# Fitting a nanobody to the helices of an HTH cro/C1-type protein

A helical surface that mixes aliphatic, amide and charged side chains poses a chemical problem: a binder must cover the hydrophobic groups without leaving the polar ones buried and unpaired. The target here, an HTH cro/C1-type domain-containing protein from Gammaproteobacteria, presents such a surface to a 117-residue nanobody.

Target sequence: MITSDKQYAAAKKQLDMLTASLSSPKKDDVPAIIAKANRTQLQELVGEIRSSMQEYDDLKNSEPSDIEIHSLDDLMMTPIRYRIAAHMSVDAFGRKVGVSARQIARYEQEGYQNTNTPTLQKILKTLNIHLDGKVAE

Starting nanobody: QVQLQESGGGLVEAGGSLRLSCLGSGLTSNIYLMGWFRQAPGKEREFVASIFLRNGRTNYADSVKGRFTISRDNAKNTVYLQMSSLKPEDTAVYYCAGVIGVWNAVWGQGTQVTVSS

Backbone model:
């Protein structure tokens, strides 16, 4: 996931390089079946980079109240999405939720997967994220 | 500048094992595929094995399937070829290769593997 203007610029640079390579004339340096498989992999990577850049653009042009949570994966990414949509630095977000900027940077790098439950609950409550659900039959 | 350095070659008896290493430098930005090729005296260079650095998917030449295993350590910029059940016909210079973009190979200088009967 792209979480900063710096990462966005790096993703754009990677996208431009991959696109140029995919448009380049075929050479005989590698076996055709391996080159075909590599081309397919790189086309998939291009699609993923474009989607990540689009998500970042959409968040930058949205409000935190536009964020929807449909899964645990969405929930875990919500603090990052909130920060981007609110146009907050890592430092400003840390002050908002009562966590150091260094810890916020680490949490974002880890996709909030290693955040202890009390800390995550505090962050979610501070952002007015309320959860309600049922065990389905 | 992309540079590849092979190591781990040597003399081994038939049925034995060797592990080749390929240390890459300058390769992190646009190398997505790495592999091993080999060339025996008087023969053309042939494909041995490849690995996609992003997802770890592998491909093998039929002549080495079940005997050779390619693996990677992205943190160390290193690709390995574990060779087992070696045969005299595996005797060759083994070359590490990285593919820039879709088509362009960068080659190491090679490491000799000699399998005695």
């Amino acid at each position: 996931m792209i979480t900063s203007d710096k990462q966005y610029a790096a993703a754009k640079k990677q996208l431009d390089m991959l696109t140029a390579s995919l448009s380049s004339p075929k050479k005989d340096d590698v076996p055709a079946i391996i080159a075909k498989a590599n081309r397919t992999q790189l086309q998939e990577l291009v699609g993923e980079i474009r989607s990540s850049m689009q998500e970042y653009d959409d968040l930058k042009n949205s409000e935190p109240s536009d964020i929807e949570i449909h899964s645990l994966d969405d929930l875990m990414m919500t603090p990052i999405r909130y920060r981007i949509a609110a146009h907050m630095s890592v430092d400003a977000f840390g002050r908002k939720v009562g966590v150091s900027a260094r810890q916020i940077a680490r949490y974002e790098q880890e996709g909030y997967q290693n955040t202890n439950t009390p800390t995550l609950q505090k962050i979610l409550k501070t952002l007015n994220i309320h959860l309600d659900g049922k065990v389905a039959e | 500048q992309v540079q590849l350095q092979e190591s781990g070659g040597g003399l081994v008896e038939a049925g034995g094992s060797l592990r080749l290493s390929c240390l890459g430098s300058g390769l992190t930005s646009n190398i997505y595929l790495m592999g091993w090729f080999r060339q025996a005296p008087g023969k053309e260079r042939e494909f041995v094995a490849s690995i996609f650095l992003r997802n770890g998917r592998t491909n093998y030449a039929d002549s080495v399937k079940g005997r050779f295993t390619i693996s990677r350590d992205n943190a160390k910029n290193t690709v390995y070829l574990q060779m087992s059940s070696l045969k005299p016909e595996d005797t060759a210079v083994y070359y590490c290769a990285g593919v820039i973009g879709v088509w362009n190979a960068v080659w190491g200088q090679g490491t000799q593997v000699t399998v005695s009967s």

All structures and binding changes are computed, and none is measured in the laboratory. Numbering runs sequentially along each chain, rather than by an antibody scheme. Each trial mutates the parent sequence, meaning the best nanobody so far.

## CDR1 and the distal part of CDR3

The first trial makes L33I in CDR1, where leucine rests against target I34 and N38. With this mutation, the predicted association improves, and L33I enters the parent sequence. Isoleucine keeps the same partners, while binder W103 gains target S24 and binder A105 gains target V30. Branching nearer the backbone may help seat the neighbouring loops.

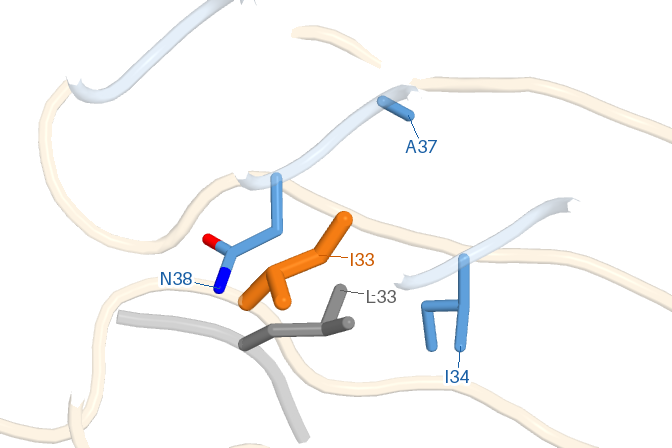
L33I beside target I34, A37 and N38, with the old side chain gray, the new one orange and target residues blue. Throughout, dashed lines are the polar contacts of just the one model drawn; the text goes by what most predictions agree on, which may be fewer bonds.

Y32M replaces a tyrosine that lies on target L18 and L42. Introducing it sharply decreases predicted affinity. No reliable pose emerges, but a flexible thioether probably covers these leucines less well than a broad ring.

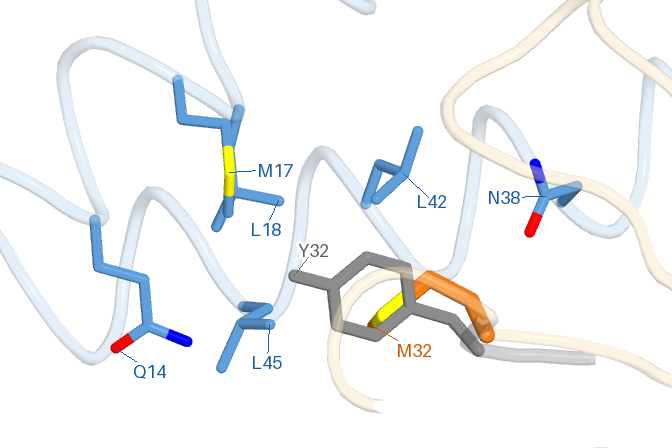
Y32M with target Q14, M17, L18, N38, L42 and L45.

A105V enlarges a CDR3 side chain touching target D29 and V30. The nanobody becomes a stronger predicted binder, and the mutation is kept. Valine meets the same residues, perhaps filling the space more fully, although binder R57 loses a salt bridge to target E44 and W103 leaves S24.

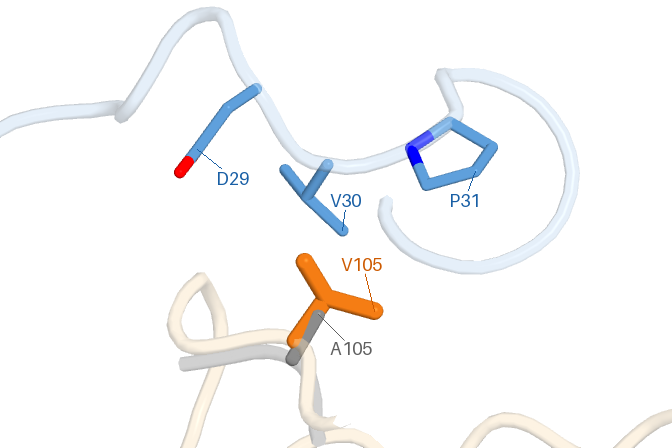
A105V with target D29, V30 and P31.

Y32P returns to the tyrosine, which now adds a backbone hydrogen bond with target Q41 to its leucine contacts. This mutation greatly weakens modelled affinity and leaves the pose uncertain. Like methionine, proline lacks the aromatic face, and it may also distort CDR1.

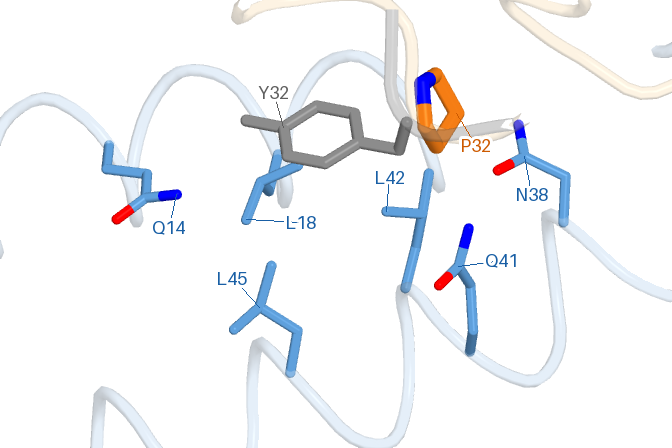
Y32P laid onto the earlier pose, with target Q14, L18, N38, Q41, L42 and L45.

## CDR2 and the centre of CDR3

R54S shortens a CDR2 arginine that lies along target L45 and forms a salt bridge with E48. The predicted association deteriorates severely, with no dependable pose. Serine presumably offers too little to replace either interaction.

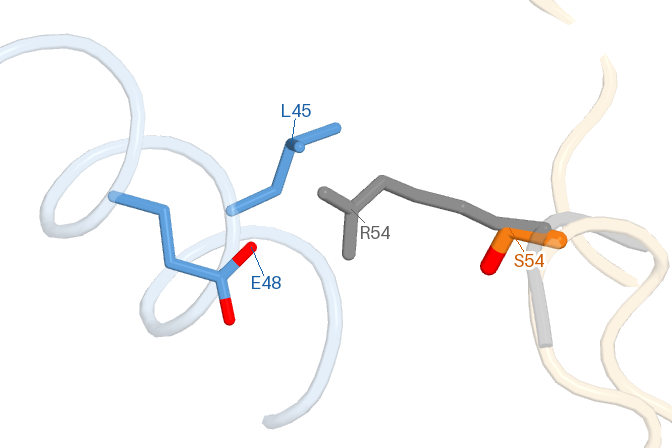
R54S with target L45 and E48.

N104D puts a negative charge on a CDR3 residue that touches and hydrogen-bonds to target K27. Predicted affinity is essentially unchanged, so the parent sequence stands. Aspartate forms a salt bridge with K27, and binder V102 gains a backbone hydrogen bond with target N38. The cost of desolvating the charges may cancel the benefit.

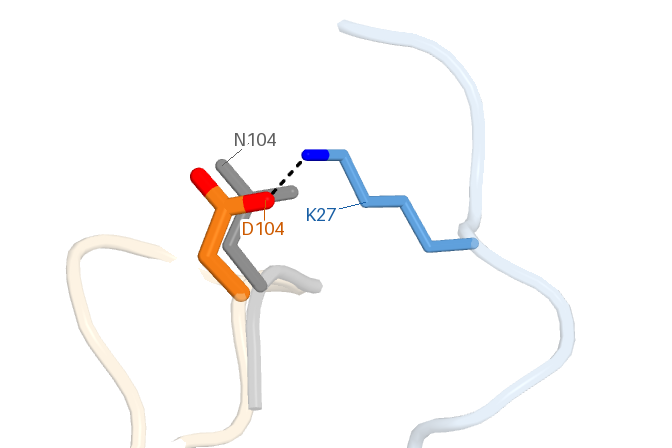
N104D with target K27.

G101E adds a side chain where the CDR3 backbone hydrogen-bonds to target N38. The result is a far weaker predicted binder that cannot be placed with confidence. Glutamate may crowd this close approach or disfavour a turn that glycine permits.

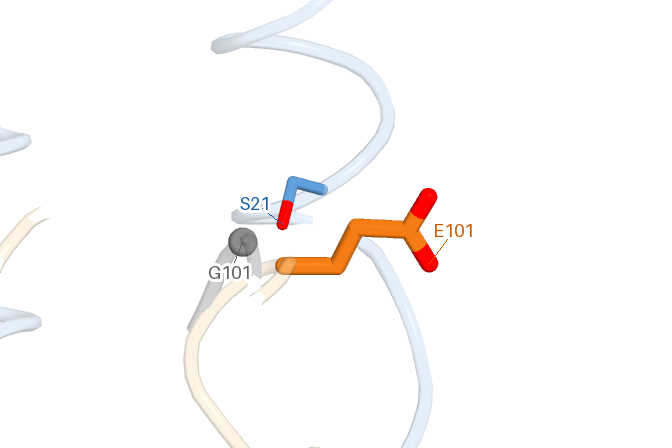
G101E laid onto the earlier pose, with target S21.

R54F exchanges the arginine, with its contacts to target L45 and E48, for an aromatic ring. It improves computed affinity and is carried forward. The pose shifts, and phenylalanine nestles among target I2, A11, L45, I49 and S52. Binder I33 moves from target I34 and N38 to Q41 and L42, while Y32 reaches Q14 and loses its bond to Q41. Hydrophobic burial apparently outweighs the lost salt bridge.

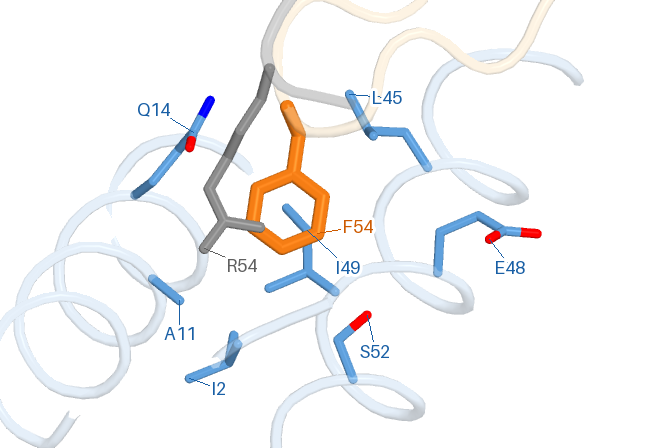
R54F with target I2, A11, Q14, L45, E48, I49 and S52, the old binder laid onto the new pose.

V105G removes a side chain that now only grazes target N38. The predicted association deteriorates drastically, and no trustworthy pose remains. So marginal a contact does not explain the loss.

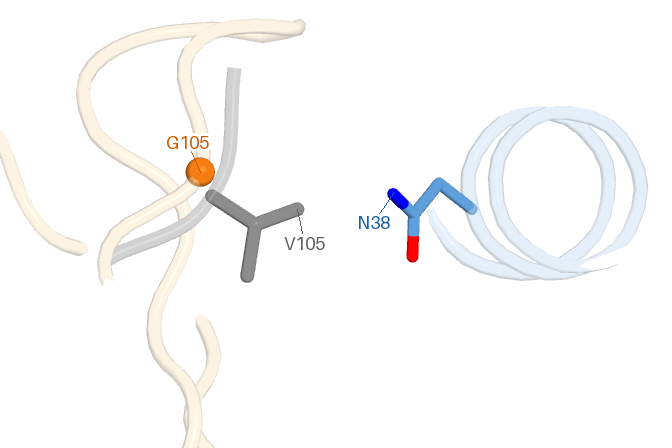
V105G laid onto the earlier pose, with target N38.

## The face around target Q41, E44 and L45

N59D alters a CDR2 asparagine at the fringe of target Q41 and E44. Introducing aspartate greatly decreases predicted affinity. The pose is unresolved, though repulsion from E44 is a plausible cause.

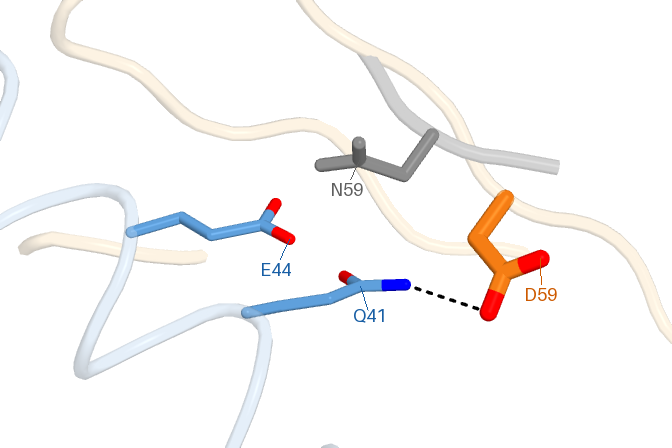
N59D with target Q41 and E44.

F54H puts a smaller, more polar ring in the patch formed by target I2, A11, L45, I49 and S52. The nanobody ends up a weaker predicted binder. Histidine retains only L45, and the pose shifts, returning binder I33 to target I34 and N38. Aromaticity alone seems insufficient here without a larger nonpolar surface.

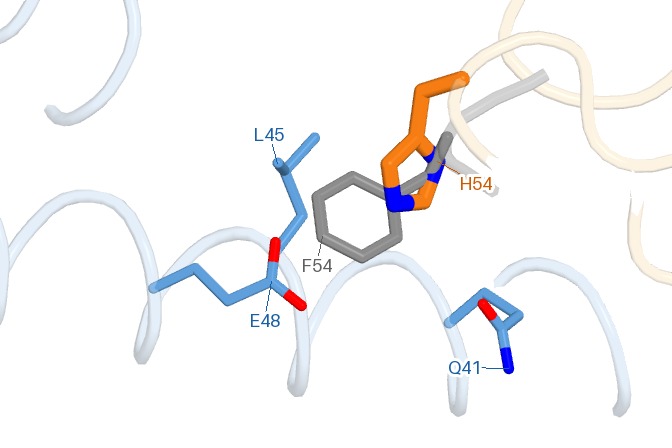
F54H with target Q41, L45 and E48, the old binder laid onto the new pose.

S50V changes a CDR2 serine that hydrogen-bonds to target Q41. It weakens modelled affinity by a wide margin and yields no convincing pose. Valine cannot make that bond, and its bulk may crowd the glutamine.

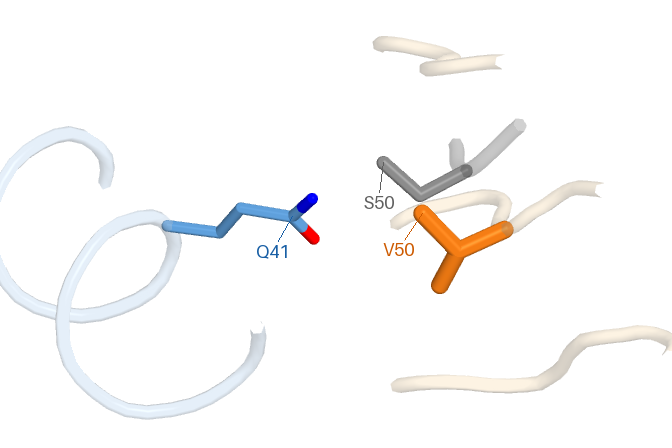
S50V with target Q41.

N59H revisits the asparagine that skirts target Q41 and E44. The predicted association improves, and H59 joins the parent sequence. Histidine both lies against E44 and hydrogen-bonds to it. Binder W103 gains target P25, V30 and A32, although binder I100 loses a backbone bond to target S21. A donor with longer reach seems to suit the glutamate, whereas aspartate would repel it.

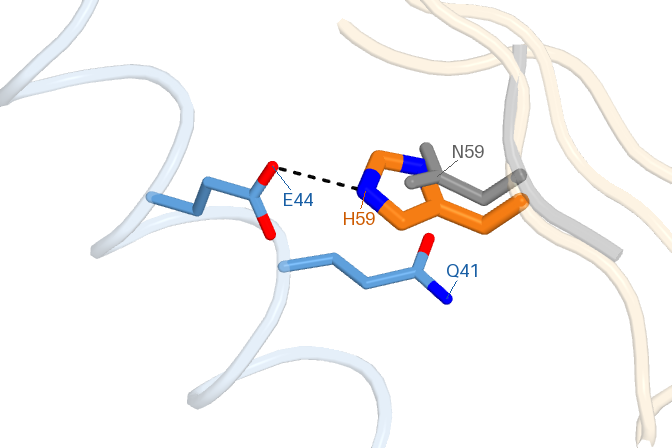
N59H with target Q41 and E44.

## CDR3 and CDR1 around target N38 and L42

V99T places a hydroxyl on a CDR3 side chain in contact with target N38 and L42. Predicted affinity stays about level, and valine is retained. Threonine keeps both contacts, probably because its shape is so similar.

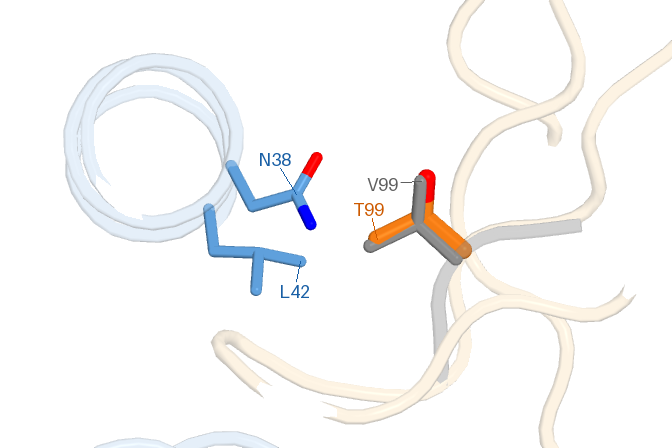
V99T with target N38 and L42.

V102G strips a side chain from between target L22, A35 and R39, where the binder backbone also hydrogen-bonds to N38. This gives a weaker predicted binder. Glycine makes only a backbone bond to target S21, and binder Y32 loses its contacts with L42, L45 and the L18 backbone. New contacts from binder I33 and W103 apparently do not compensate for the valine's anchoring.

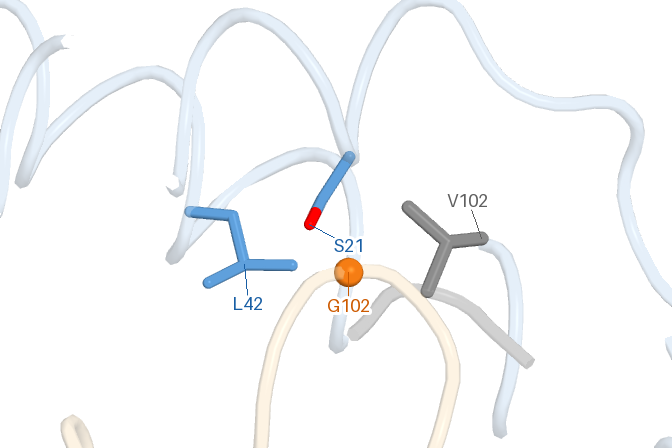
V102G with target S21 and L42, the old binder laid onto the new pose.

V105G is tried again, in a parent sequence carrying H59, where the valine brushes target V30 and N38. It leaves modelled affinity about as it is and is not adopted. Glycine makes no persistent contact, and the pose survives with small rearrangements. H59 may secure the interface enough to tolerate a mutation that was previously very costly.

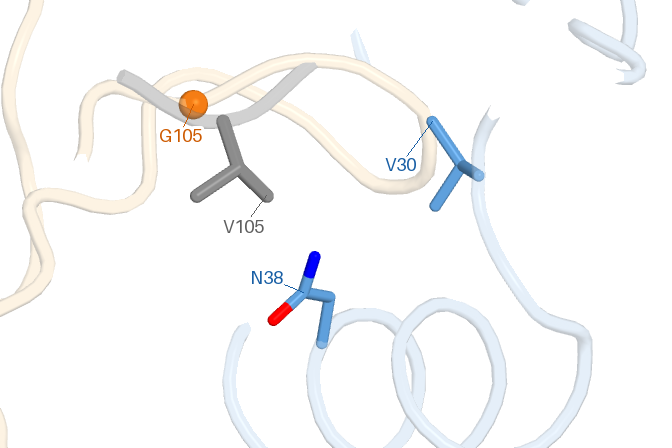
V105G with target V30 and N38.

I33L restores the starting leucine at a position now resting on target Q41 and L42. The predicted association deteriorates steeply, without a credible pose. As in the first trial, isoleucine is preferred, suggesting that side-chain shape matters beyond hydrophobicity.

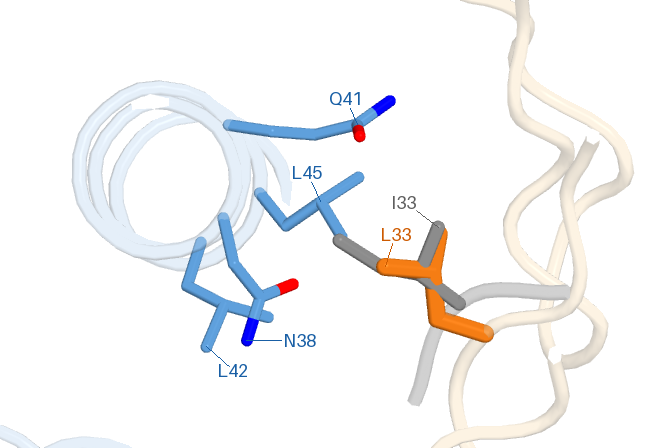
I33L with target N38, Q41, L42 and L45.

## What the target asks of a binder

The best design combines L33I, R54F, N59H and A105V. It has a confidently modelled interface and is predicted to bind far better than the starting nanobody.

Final nanobody: QVQLQESGGGLVEAGGSLRLSCLGSGLTSNIYIMGWFRQAPGKEREFVASIFLFNGRTHYADSVKGRFTISRDNAKNTVYLQMSSLKPEDTAVYYCAGVIGVWNVVWGQGTQVTVSS

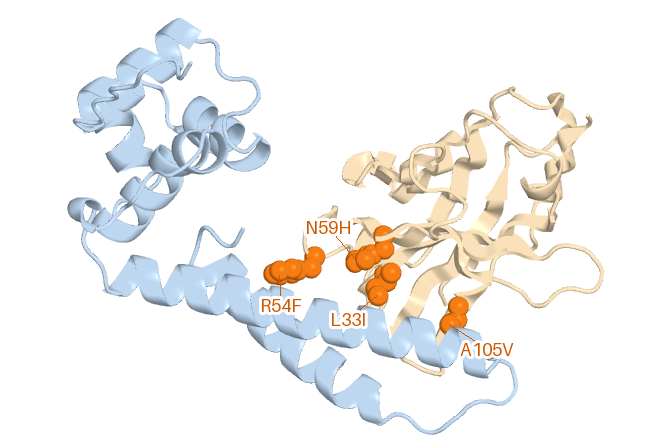
The final complex, with the target pale blue, the binder pale orange and side chains that differ from the start as orange spheres.

The predictions favor hydrophobic cover along the target helices: a broad ring at binder position 32 over target L18, L42 and L45, isoleucine at 33 against Q41 and L42, and phenylalanine at 54 among I2, L45, I49 and S52. In CDR3 they favor glycine at 101 and valine at 102, which meets target L22, A35 and R39. Binder W103 lies across the target loop around K27, although no trial mutates it.

The polar target residues are best met, in these models, by hydrogen-bonding partners: binder S50 for Q41 and H59 for E44. Binder N55 and R57, also untested, pair with target E48. Position 99 tolerates threonine and 104 aspartate, while the need for valine at 105 depends on the surrounding sequence.

The predictions argue against methionine or proline at 32, leucine at 33, valine at 50, serine or histidine at 54, an acidic side chain at 59 or 101, and removal of the side chain at 102.